The target is a putative acetyltransferase from Hyphomicrobiales.

Target sequence: MSFSFRPIAPSDRQLIEELVRAYYAFDGLTYDPSLHGPALDQLVKGDPAVKIWIVEADGTPAGYLILTIGFSMYYGGKDGFIDELFLKEQFRGSGGGAEIMHFADVQAKELGLAYLHLEVTETNTRARGIYERRGFAPTGHMLMSKRTAPD

Starting minibinder sequence: MIKVSDKLVLFKVKDKNGREYYFLIKLDAPNSEKGKKELKETLKNLEKFPDSPEAKEAYELVEKLLSQ

Folding the sequences together gives this model.
């Protein structure tokens, strides 16, 4: 497959919703329109804290990559977090995940990121192996989350 | 042109509004009929950027690969 990557635009609002719904369905996650709808509205308008690309395979929208941009004193500068990475099933069989990761590495260099982060479950030894071969290492720290938005 | 590996390059192409599109090109694609088909599809997509010097450079690379 021939892969290309384009920045999201406001005209992609319906497209990105379809892709996110497809990812969440694939991964057993719940899409909540009251939570995710406003987030998608913000993503297509643009935000300096987030980069998002539509991944195209053979000229057809096939997936997306969300990269959040931050700053870490501990890691010594600007850093990026691979927030979501998705390809539709029909586009996975030709190493498409590796190609998105190559693109993410290029973006990290162009953005001047000191580090690139991702999450993987502790028990997912196959994904951990893939990421370790790409230079990711476990931090030994646990991500903890707390809701702070109004109900 | 951004070299990703010995077999893989990435072209940054700007449209008339300055939006940055990235095209991934596999240098070993012409070794198979499937890969040649993928390169021909890449040509079609690059034609959407007729005024981009980067798209012209990518187009010429793909044509050279297909002519081998």
């Amino acid at each position: 497959m021939s892969f290309s990557f384009r920045p999201i635009a406001p005209s992609d609002r319906q497209l990105i919703e379809e892709l996110v719904r497809a990812y969440y369905a694939f991964d057993g996650l719940t899409y909540d329109p009251s939570l995710h709808g406003p987030a998608l509205d913000q993503l297509v308008k643009g935000d300096p804290a987030v980069k998002i690309w539509i991944v195209e395979a053979d000229g057809t929208p096939a997936g997306y990559l969300i990269l959040t941009i931050g700053f870490s004193m501990y890691y010594g500068g600007k850093d990026g977090f691979i927030d979501e990475l998705f390809l539709k099933e029909q586009f996975r069989g030709s190493g498409g995940g590796a190609e998105i990761m190559h693109f993410a590495d290029v973006q990290a260099k162009e953005l001047g990121l000191a580090y690139l982060h991702l999450e993987v479950t502790e028990t997912n030894t196959r994904a951990r192996g893939i990421y370790e071969r790409r230079g990711f290492a476990p931090t030994g720290h646990m991500l903890m989350s707390k809701r702070t938005a109004p109900d | 042109m951004i070299k990703v590996s010995d077999k893989l390059v990435l072209f940054k192409v700007k449209d008339k509004n300055g939006r940055e599109y990235y095209f991934l090109i596999k240098l070993d694609a012409p070794n198979s009929e499937k890969g040649k088909k993928e390169l021909k599809e890449t040509l079609k997509n690059l034609e959407k950027f007729p005024d981009s010097p980067e798209a012209k450079e990518a187009y010429e690379l793909v044509e050279k690969l297909l002519s081998q």

All structures and effects described here are predictions from a structural model, and none has been verified by measurement.

Problem: What happens to predicted binding of the target when the binder carries p.Leu8Ile/p.Glu47Lys?

Solution: Binding probably improves, and this mutant becomes the reference, the best design so far, on which further substitutions are made. In the binder's second strand, Ile8 rests against target His102 just as Leu8 does. Position 47, in its first helix, has no lasting contact with the target as either glutamate or lysine. Isoleucine's preference for strands may help, but the contacts do not explain the gain or assign it to either substitution.

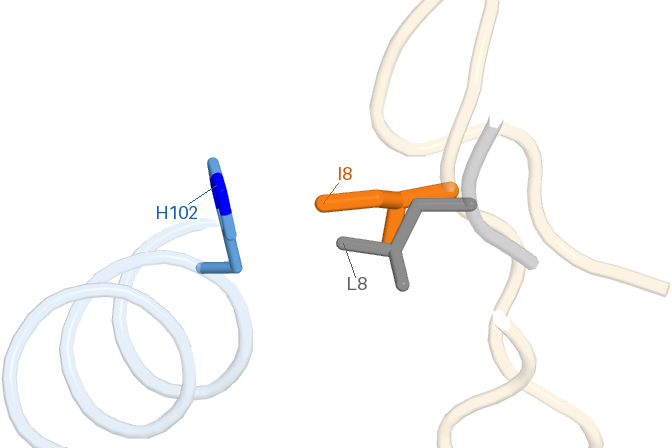
The site of p.Leu8Ile, with the old side chain in gray, the new one in orange and target His102 in blue. In every panel, a dashed line is a polar contact in that particular model; a bond that most other predictions lack is treated as absent in the text.

Problem: Determine whether predicted binding rises after p.Val4Ile/p.Leu24Lys.

Solution: No, it is predicted to fall sharply. In the reference, binder Val4 lies against target His102, while binder Leu24, in the third strand, forms a backbone hydrogen bond with target Phe3 and nestles against Phe3, Phe5 and Glu99. The mutant cannot be placed reliably on the target. A charged lysine beside two aromatic rings is a plausible cause, though the larger Ile4 may contribute.

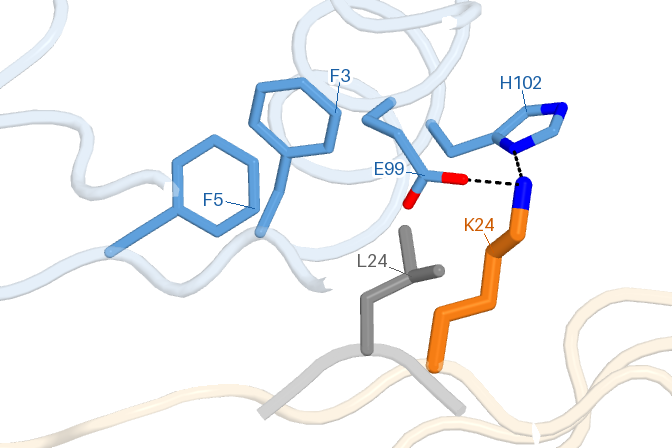
The site of p.Leu24Lys, with target Phe3, Phe5, Glu99 and His102.

Problem: Describe the change in predicted affinity resulting from p.Leu10Ile.

Solution: Predicted affinity holds about steady, and the reference keeps Leu10. This second-strand leucine sits against target Phe5, Phe103 and Val106, whereas isoleucine only grazes His102, Phe103 and Val106. Close packing here therefore seems dispensable, at least when the replacement is hydrophobic and of similar size.

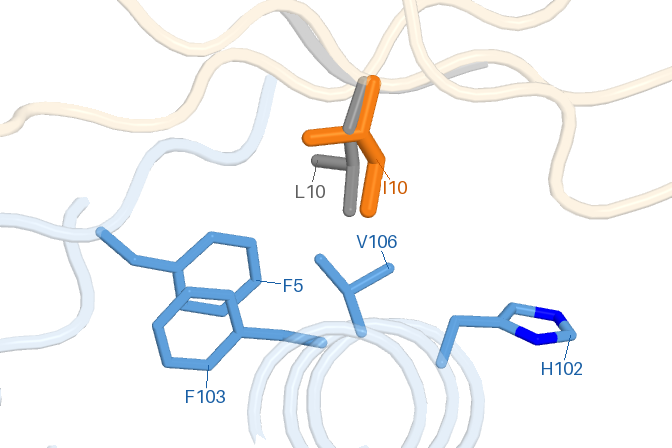
The site of p.Leu10Ile, with target Phe5, His102, Phe103 and Val106.

Problem: What happens to predicted binding when the binder carries p.Glu20Tyr/p.Glu38Val?

Solution: Binding probably deteriorates greatly. Binder Glu20, in the third strand, only brushes target Phe5, Arg6 and Pro7, while Glu38, in the first helix, lies against target Met1 and hydrogen-bonds to its backbone. Valine's side chain cannot make that bond. However, the mutant has no dependable bound structure, and the tyrosine could also be responsible.

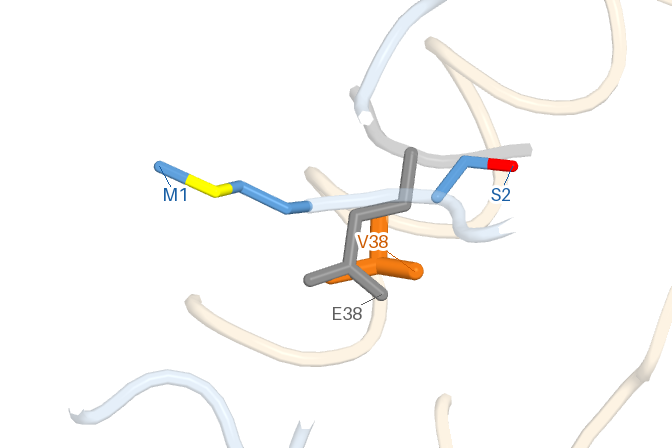
The site of p.Glu38Val, with target Met1 and Ser2.

Problem: Determine whether predicted binding rises after p.Glu41Thr.

Solution: No, it is expected to stay roughly flat, so the reference is unchanged. In the binder's first helix, Thr41 meets target Ser2 and Asp58 as Glu41 does, and binder Glu38 gains a contact with Ser2. A shorter, neutral polar side chain apparently serves about as well as the acid.

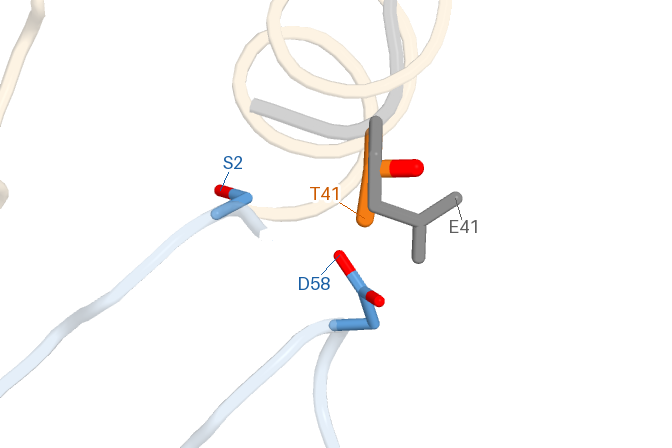
The site of p.Glu41Thr, with target Ser2 and Asp58.

Problem: Describe the change in predicted affinity resulting from p.Val4Thr/p.Leu10Tyr.

Solution: Predicted affinity falls steeply. In the reference, binder Val4 covers target His102, and binder Leu10 meets the hydrophobic patch of target Phe5, Phe103 and Val106. The mutant's position on the target is uncertain. Both substitutions bring a hydroxyl toward a largely nonpolar surface, and tyrosine adds bulk, so either could disturb the fit.

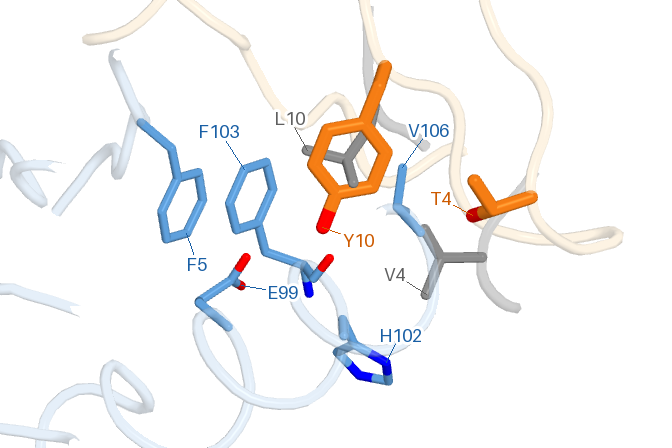
The sites of p.Val4Thr/p.Leu10Tyr, with target Phe5, Glu99, His102, Phe103 and Val106.

Problem: What happens to predicted binding when the binder carries p.Phe23His/p.Leu24Phe?

Solution: Binding probably deteriorates severely. Binder Phe23 normally rests on target Ser4, and its neighbour Leu24 pairs with the backbone of target Phe3 while contacting Phe3, Phe5 and Glu99. No trustworthy complex emerges for the mutant. A more polar ring at 23 or a bulkier residue at 24 may upset the pairing of binder and target strands.

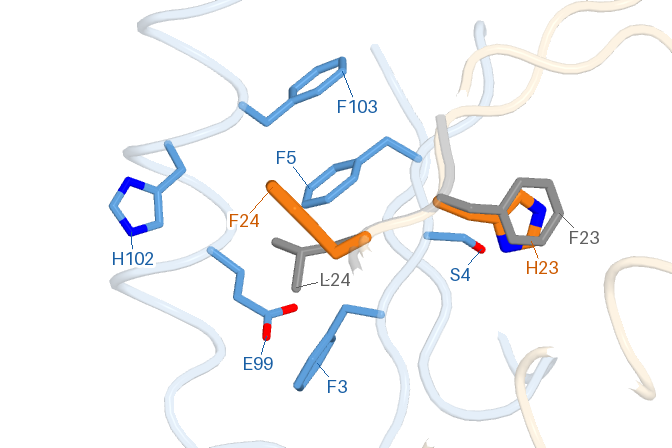
The sites of p.Phe23His/p.Leu24Phe, with target Phe3, Ser4, Phe5, Glu99, His102 and Phe103.

Problem: Determine whether predicted binding rises after p.Glu20Arg/p.Glu41Phe.

Solution: No, it is predicted to fall a long way. In the reference, binder Glu20 skims target Phe5, Arg6 and Pro7, and binder Glu41 lies against target Ser2 and Asp58. That polar site accepts threonine but may not suit a large hydrophobic ring. The mutant's contacts cannot be read with confidence, and the charge reversal at 20 is also a suspect.

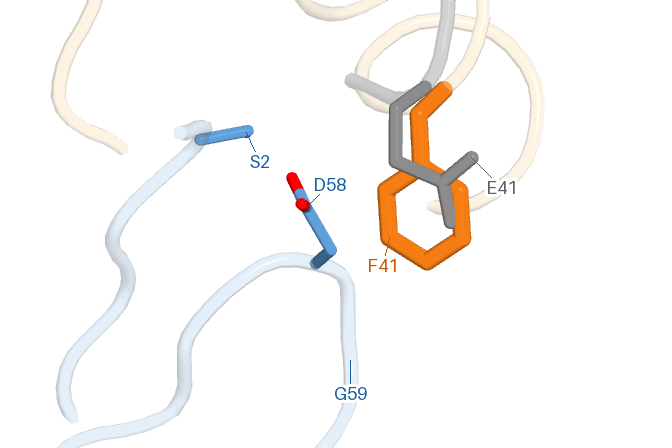
The site of p.Glu41Phe, with target Ser2, Asp58 and Gly59.

Problem: Describe the change in predicted affinity resulting from p.Leu10Met/p.Phe23Asn.

Solution: Predicted affinity holds roughly steady, and neither substitution is kept. Binder Met10 retains leucine's contacts with target Phe103 and Val106 and trades Phe5 for His102. Binder Asn23 only grazes target Phe3 and Ser4, where phenylalanine sits closely against Ser4. Elsewhere, binder Tyr22 gains contact with target Val106, and binder Glu41 nears the like charge of target Asp58. Small gains and losses may cancel.

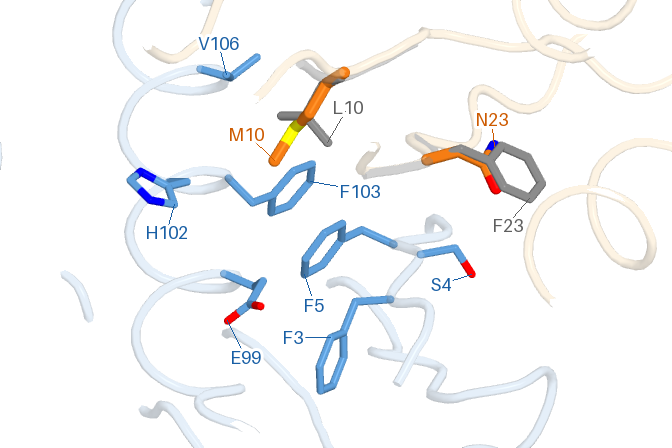
The sites of p.Leu10Met/p.Phe23Asn, with target residues including Phe3, Ser4, Phe5, His102, Phe103 and Val106.

Problem: What happens to predicted binding when the binder carries p.Asn45Gln?

Solution: Binding probably improves, and this mutant becomes the reference. Asn45, in the binder's first helix, hardly reaches target Asp58 and Gly59. Glutamine carries the same amide on a chain one methylene longer and settles against Gly59, a loop residue with no side chain to obstruct it. The extra reach likely explains the gain, which comes even though binder Glu41 now lies near the negative charge of Asp58.

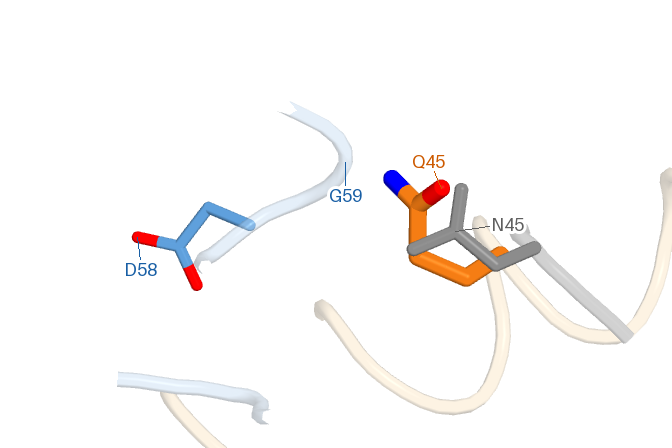
The site of p.Asn45Gln, with target Asp58 and Gly59.

Problem: Determine whether predicted binding rises after p.Leu24Phe/p.Glu38Gln.

Solution: No, it is expected to fall sharply. In this reference, binder Leu24 pairs with the backbone of target Phe3 and contacts Glu99, while binder Glu38 rests on target Met1 and bonds to its backbone. As with the earlier Phe24 mutant, no reliable bound arrangement appears. This casts suspicion on the ring, although losing the charge at 38 may also matter.

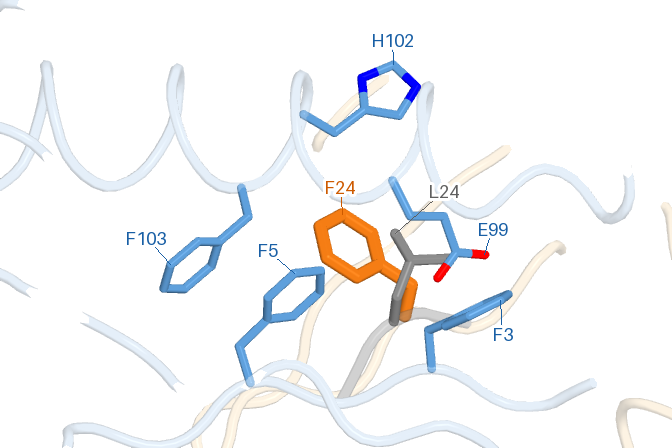
The site of p.Leu24Phe, with target Phe3, Phe5, Glu99, His102 and Phe103.

Problem: Describe the change in predicted affinity resulting from p.Leu10Ile/p.Leu61Phe.

Solution: Predicted affinity rises, and both substitutions enter the reference. Binder Ile10 again exchanges close contact with target Phe5, Phe103 and Val106 for a light touch on His102, Phe103 and Val106. Position 61, in the binder's second helix, has no persistent target contact before or after. Since p.Leu10Ile alone is about neutral in an earlier reference, Phe61 or the combination may help within the binder's own fold, but the interface contacts do not explain the result.

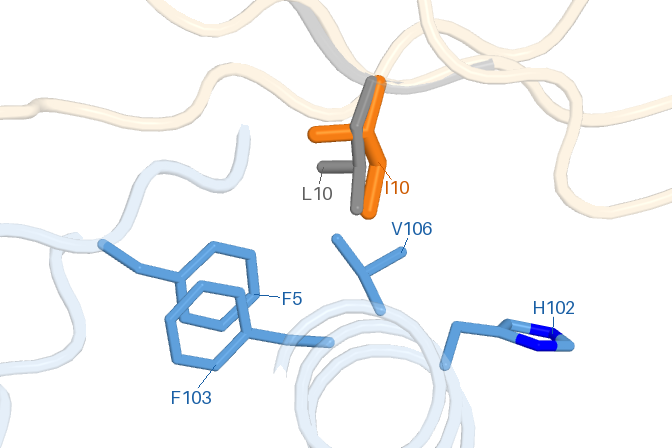
The site of p.Leu10Ile, with target Phe5, His102, Phe103 and Val106.

Problem: What happens to predicted binding when the binder carries p.Glu20Leu/p.Leu24Ile?

Solution: Binding probably deteriorates greatly. Binder Glu20 now lies near the like charge of target Glu110, and leucine removes that pairing while brushing target Phe5, Arg6 and Pro7. Binder Ile24 keeps the backbone bond to target Phe3 and the contact with Glu99, and adds Phe5. These changes look harmless, so the contacts leave the loss unexplained.

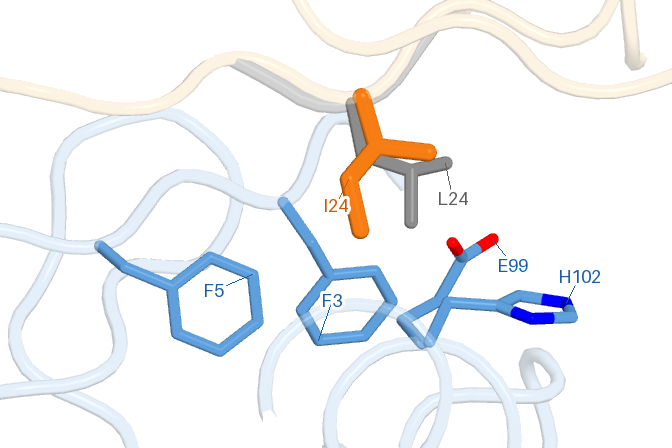
The site of p.Leu24Ile, with target Phe3, Phe5, Glu99 and His102.

Problem: Determine whether predicted binding rises after p.Arg19Lys/p.Glu20Arg.

Solution: No, it is predicted to fall steeply. Binder Lys19 still lies against target Pro7 but lacks arginine's hydrogen bond to that residue's backbone, and binder Arg20 only skims target Phe5, Arg6 and Pro7. The like-charge pairings of position 19 with target Arg6 and position 20 with target Glu110 disappear, yet Arg20 forms no salt bridge. Losing the hydrogen bond, the glutamate or both may outweigh any relief.

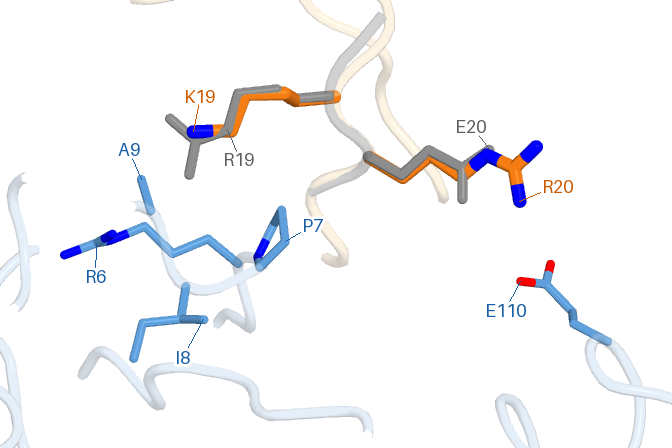
The sites of p.Arg19Lys/p.Glu20Arg, with target Arg6, Pro7, Ile8, Ala9 and Glu110.

Problem: Describe the change in predicted affinity resulting from p.Glu20Gln/p.Leu24Ala.

Solution: Predicted affinity falls by a wide margin. Binder Gln20 removes the negative charge near target Glu110 and lightly touches Phe5, Pro7 and Glu110. Binder Ala24 keeps the backbone bond to target Phe3 but loses leucine's contact with Glu99. A methyl group probably leaves this site underfilled, though its effect cannot be separated from that of Gln20.

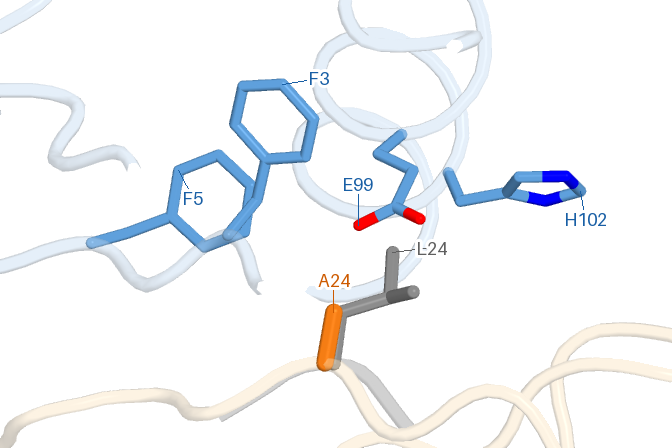
The site of p.Leu24Ala, with target Phe3, Phe5, Glu99 and His102.

Problem: What happens to predicted binding when the binder carries p.Phe23Ile/p.Leu24Tyr?

Solution: Binding probably deteriorates severely. Binder Tyr24 keeps the backbone bond to target Phe3 and the contact with Glu99, adds packing against Phe3, Phe5 and His102, and hydrogen-bonds to His102. Meanwhile, binder Ile23 only grazes target Phe3 and Ser4, and binder Gln45 loses its hold on target Gly59. Fitting the larger ring may shift the binder at a cost elsewhere, or the loss of Phe23 may be to blame.

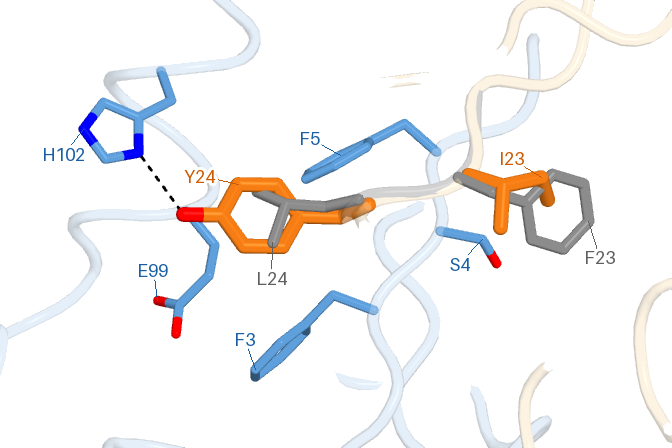
The sites of p.Phe23Ile/p.Leu24Tyr, with target Phe3, Ser4, Phe5, Glu99 and His102.

Problem: Determine whether predicted binding rises after p.Glu20Asp/p.Phe23Ile.

Solution: No, it is expected to fall. Binder Asp20 keeps the negative charge, no longer close to target Glu110, and brushes target Phe5, Arg6 and Pro7. Binder Ile23 again meets target Phe3 and Ser4 only lightly. Binder Tyr21 gains contact with Ser4 and hydrogen bonds to target Ser4 and Glu56, but binder Gln45 leaves target Gly59. Both Ile23 mutants lose that contact, suggesting that position 23 influences how the first helix sits.

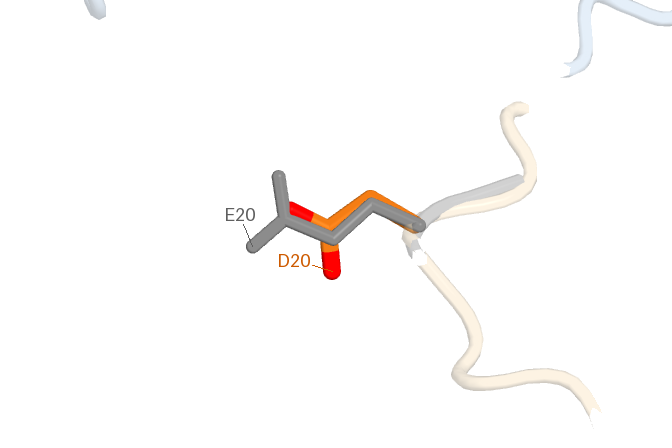
The site of p.Glu20Asp, with no target residue near enough to be drawn.

Problem: Describe the change in predicted affinity resulting from p.Phe23Met/p.Gln45Gly.

Solution: Predicted affinity falls sharply. Binder Met23 gives up close packing against target Ser4 for a faint touch on Phe3 and Ser4, and binder Gly45 loses target Gly59. Elsewhere, binder Glu41 loses target Ser2, binder Leu24 gains target Phe5, and binder Glu20 is no longer near target Glu110. Glycine has no side chain and tends to destabilize helices, so it may loosen this edge of the interface, although Met23 could share the blame.

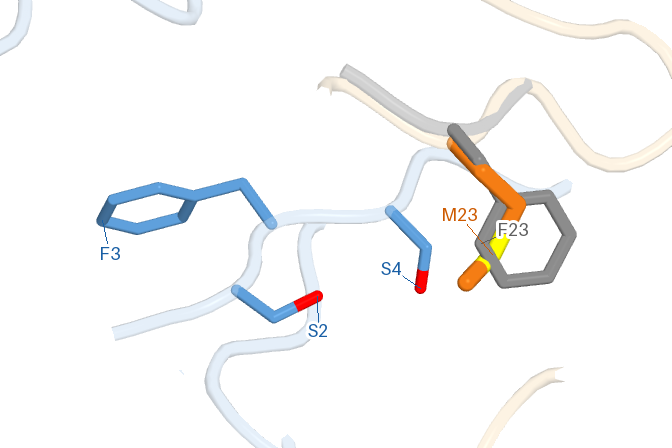
The site of p.Phe23Met, with target Ser2, Phe3 and Ser4.

Problem: What happens to predicted binding when the binder carries p.Leu24Met/p.Glu41Gly?

Solution: Binding probably deteriorates greatly. Binder Met24 preserves the backbone bond to target Phe3 and the contact with Glu99, and adds Phe5. Binder Gly41 removes the like charge near target Asp58 but also gives up packing against Ser2 and Asp58. Lost contact and a more flexible helix are plausible causes, though methionine may also fit less well than leucine.

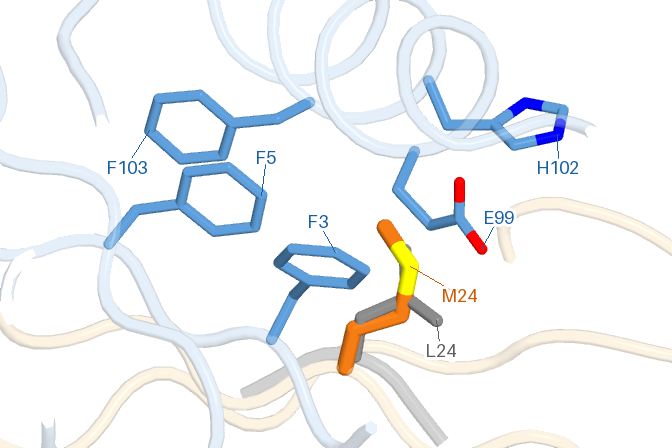
The site of p.Leu24Met, with target Phe3, Phe5, Glu99, His102 and Phe103.

The best design overall carries p.Leu8Ile/p.Leu10Ile/p.Asn45Gln/p.Glu47Lys/p.Leu61Phe. It is predicted to bind far better than the starting design, and its interface is modelled with confidence.

Final sequence: MIKVSDKIVIFKVKDKNGREYYFLIKLDAPNSEKGKKELKETLKQLKKFPDSPEAKEAYEFVEKLLSQ

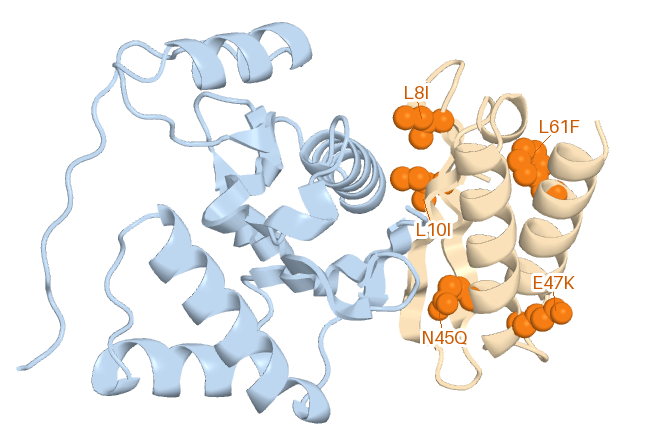
The whole final complex, with the target in pale blue, the binder in pale orange and the side chains that differ from the start as orange spheres.

For this target, the predictions favor a binder whose third strand pairs with the target's strand, through backbone bonds from binder Tyr22 to target Phe5 and from binder Leu24 to target Phe3. Tyr22 also lays its ring against target Phe5 and Phe103 and hydrogen-bonds to Gln107 and Glu110. Aliphatic side chains at binder positions 2, 4 and 8 cover His102 and Val106 on the target's helix, while binder Lys12 and Lys26 form salt bridges with target Glu110 and Glu99, respectively. Position 10 accepts leucine or isoleucine, and methionine at least alongside Asn23.

Around this core, the predictions favor side chains that reach the target's backbone: binder Arg19 to target Pro7, Glu38 to Met1, and Gln45 to Gly59, the last being the only gain traced to a single substitution. Binder Thr42 hydrogen-bonds to target Ser2, and position 41 suits a polar residue such as glutamate or threonine. Binder Lys47 and Phe61 accompany predicted gains without steadily touching the target.

The predictions also favor keeping binder Leu24 and Glu20, since every mutant that replaces either fares worse, and Phe23 is the safer choice at its position. They argue against charged, aromatic or very small residues at 24, hydroxyl groups at 4 and 10, a large ring at 41, and glycine at 41 or 45. Each of these warnings rests on paired substitutions, so the share of any one residue remains an inference.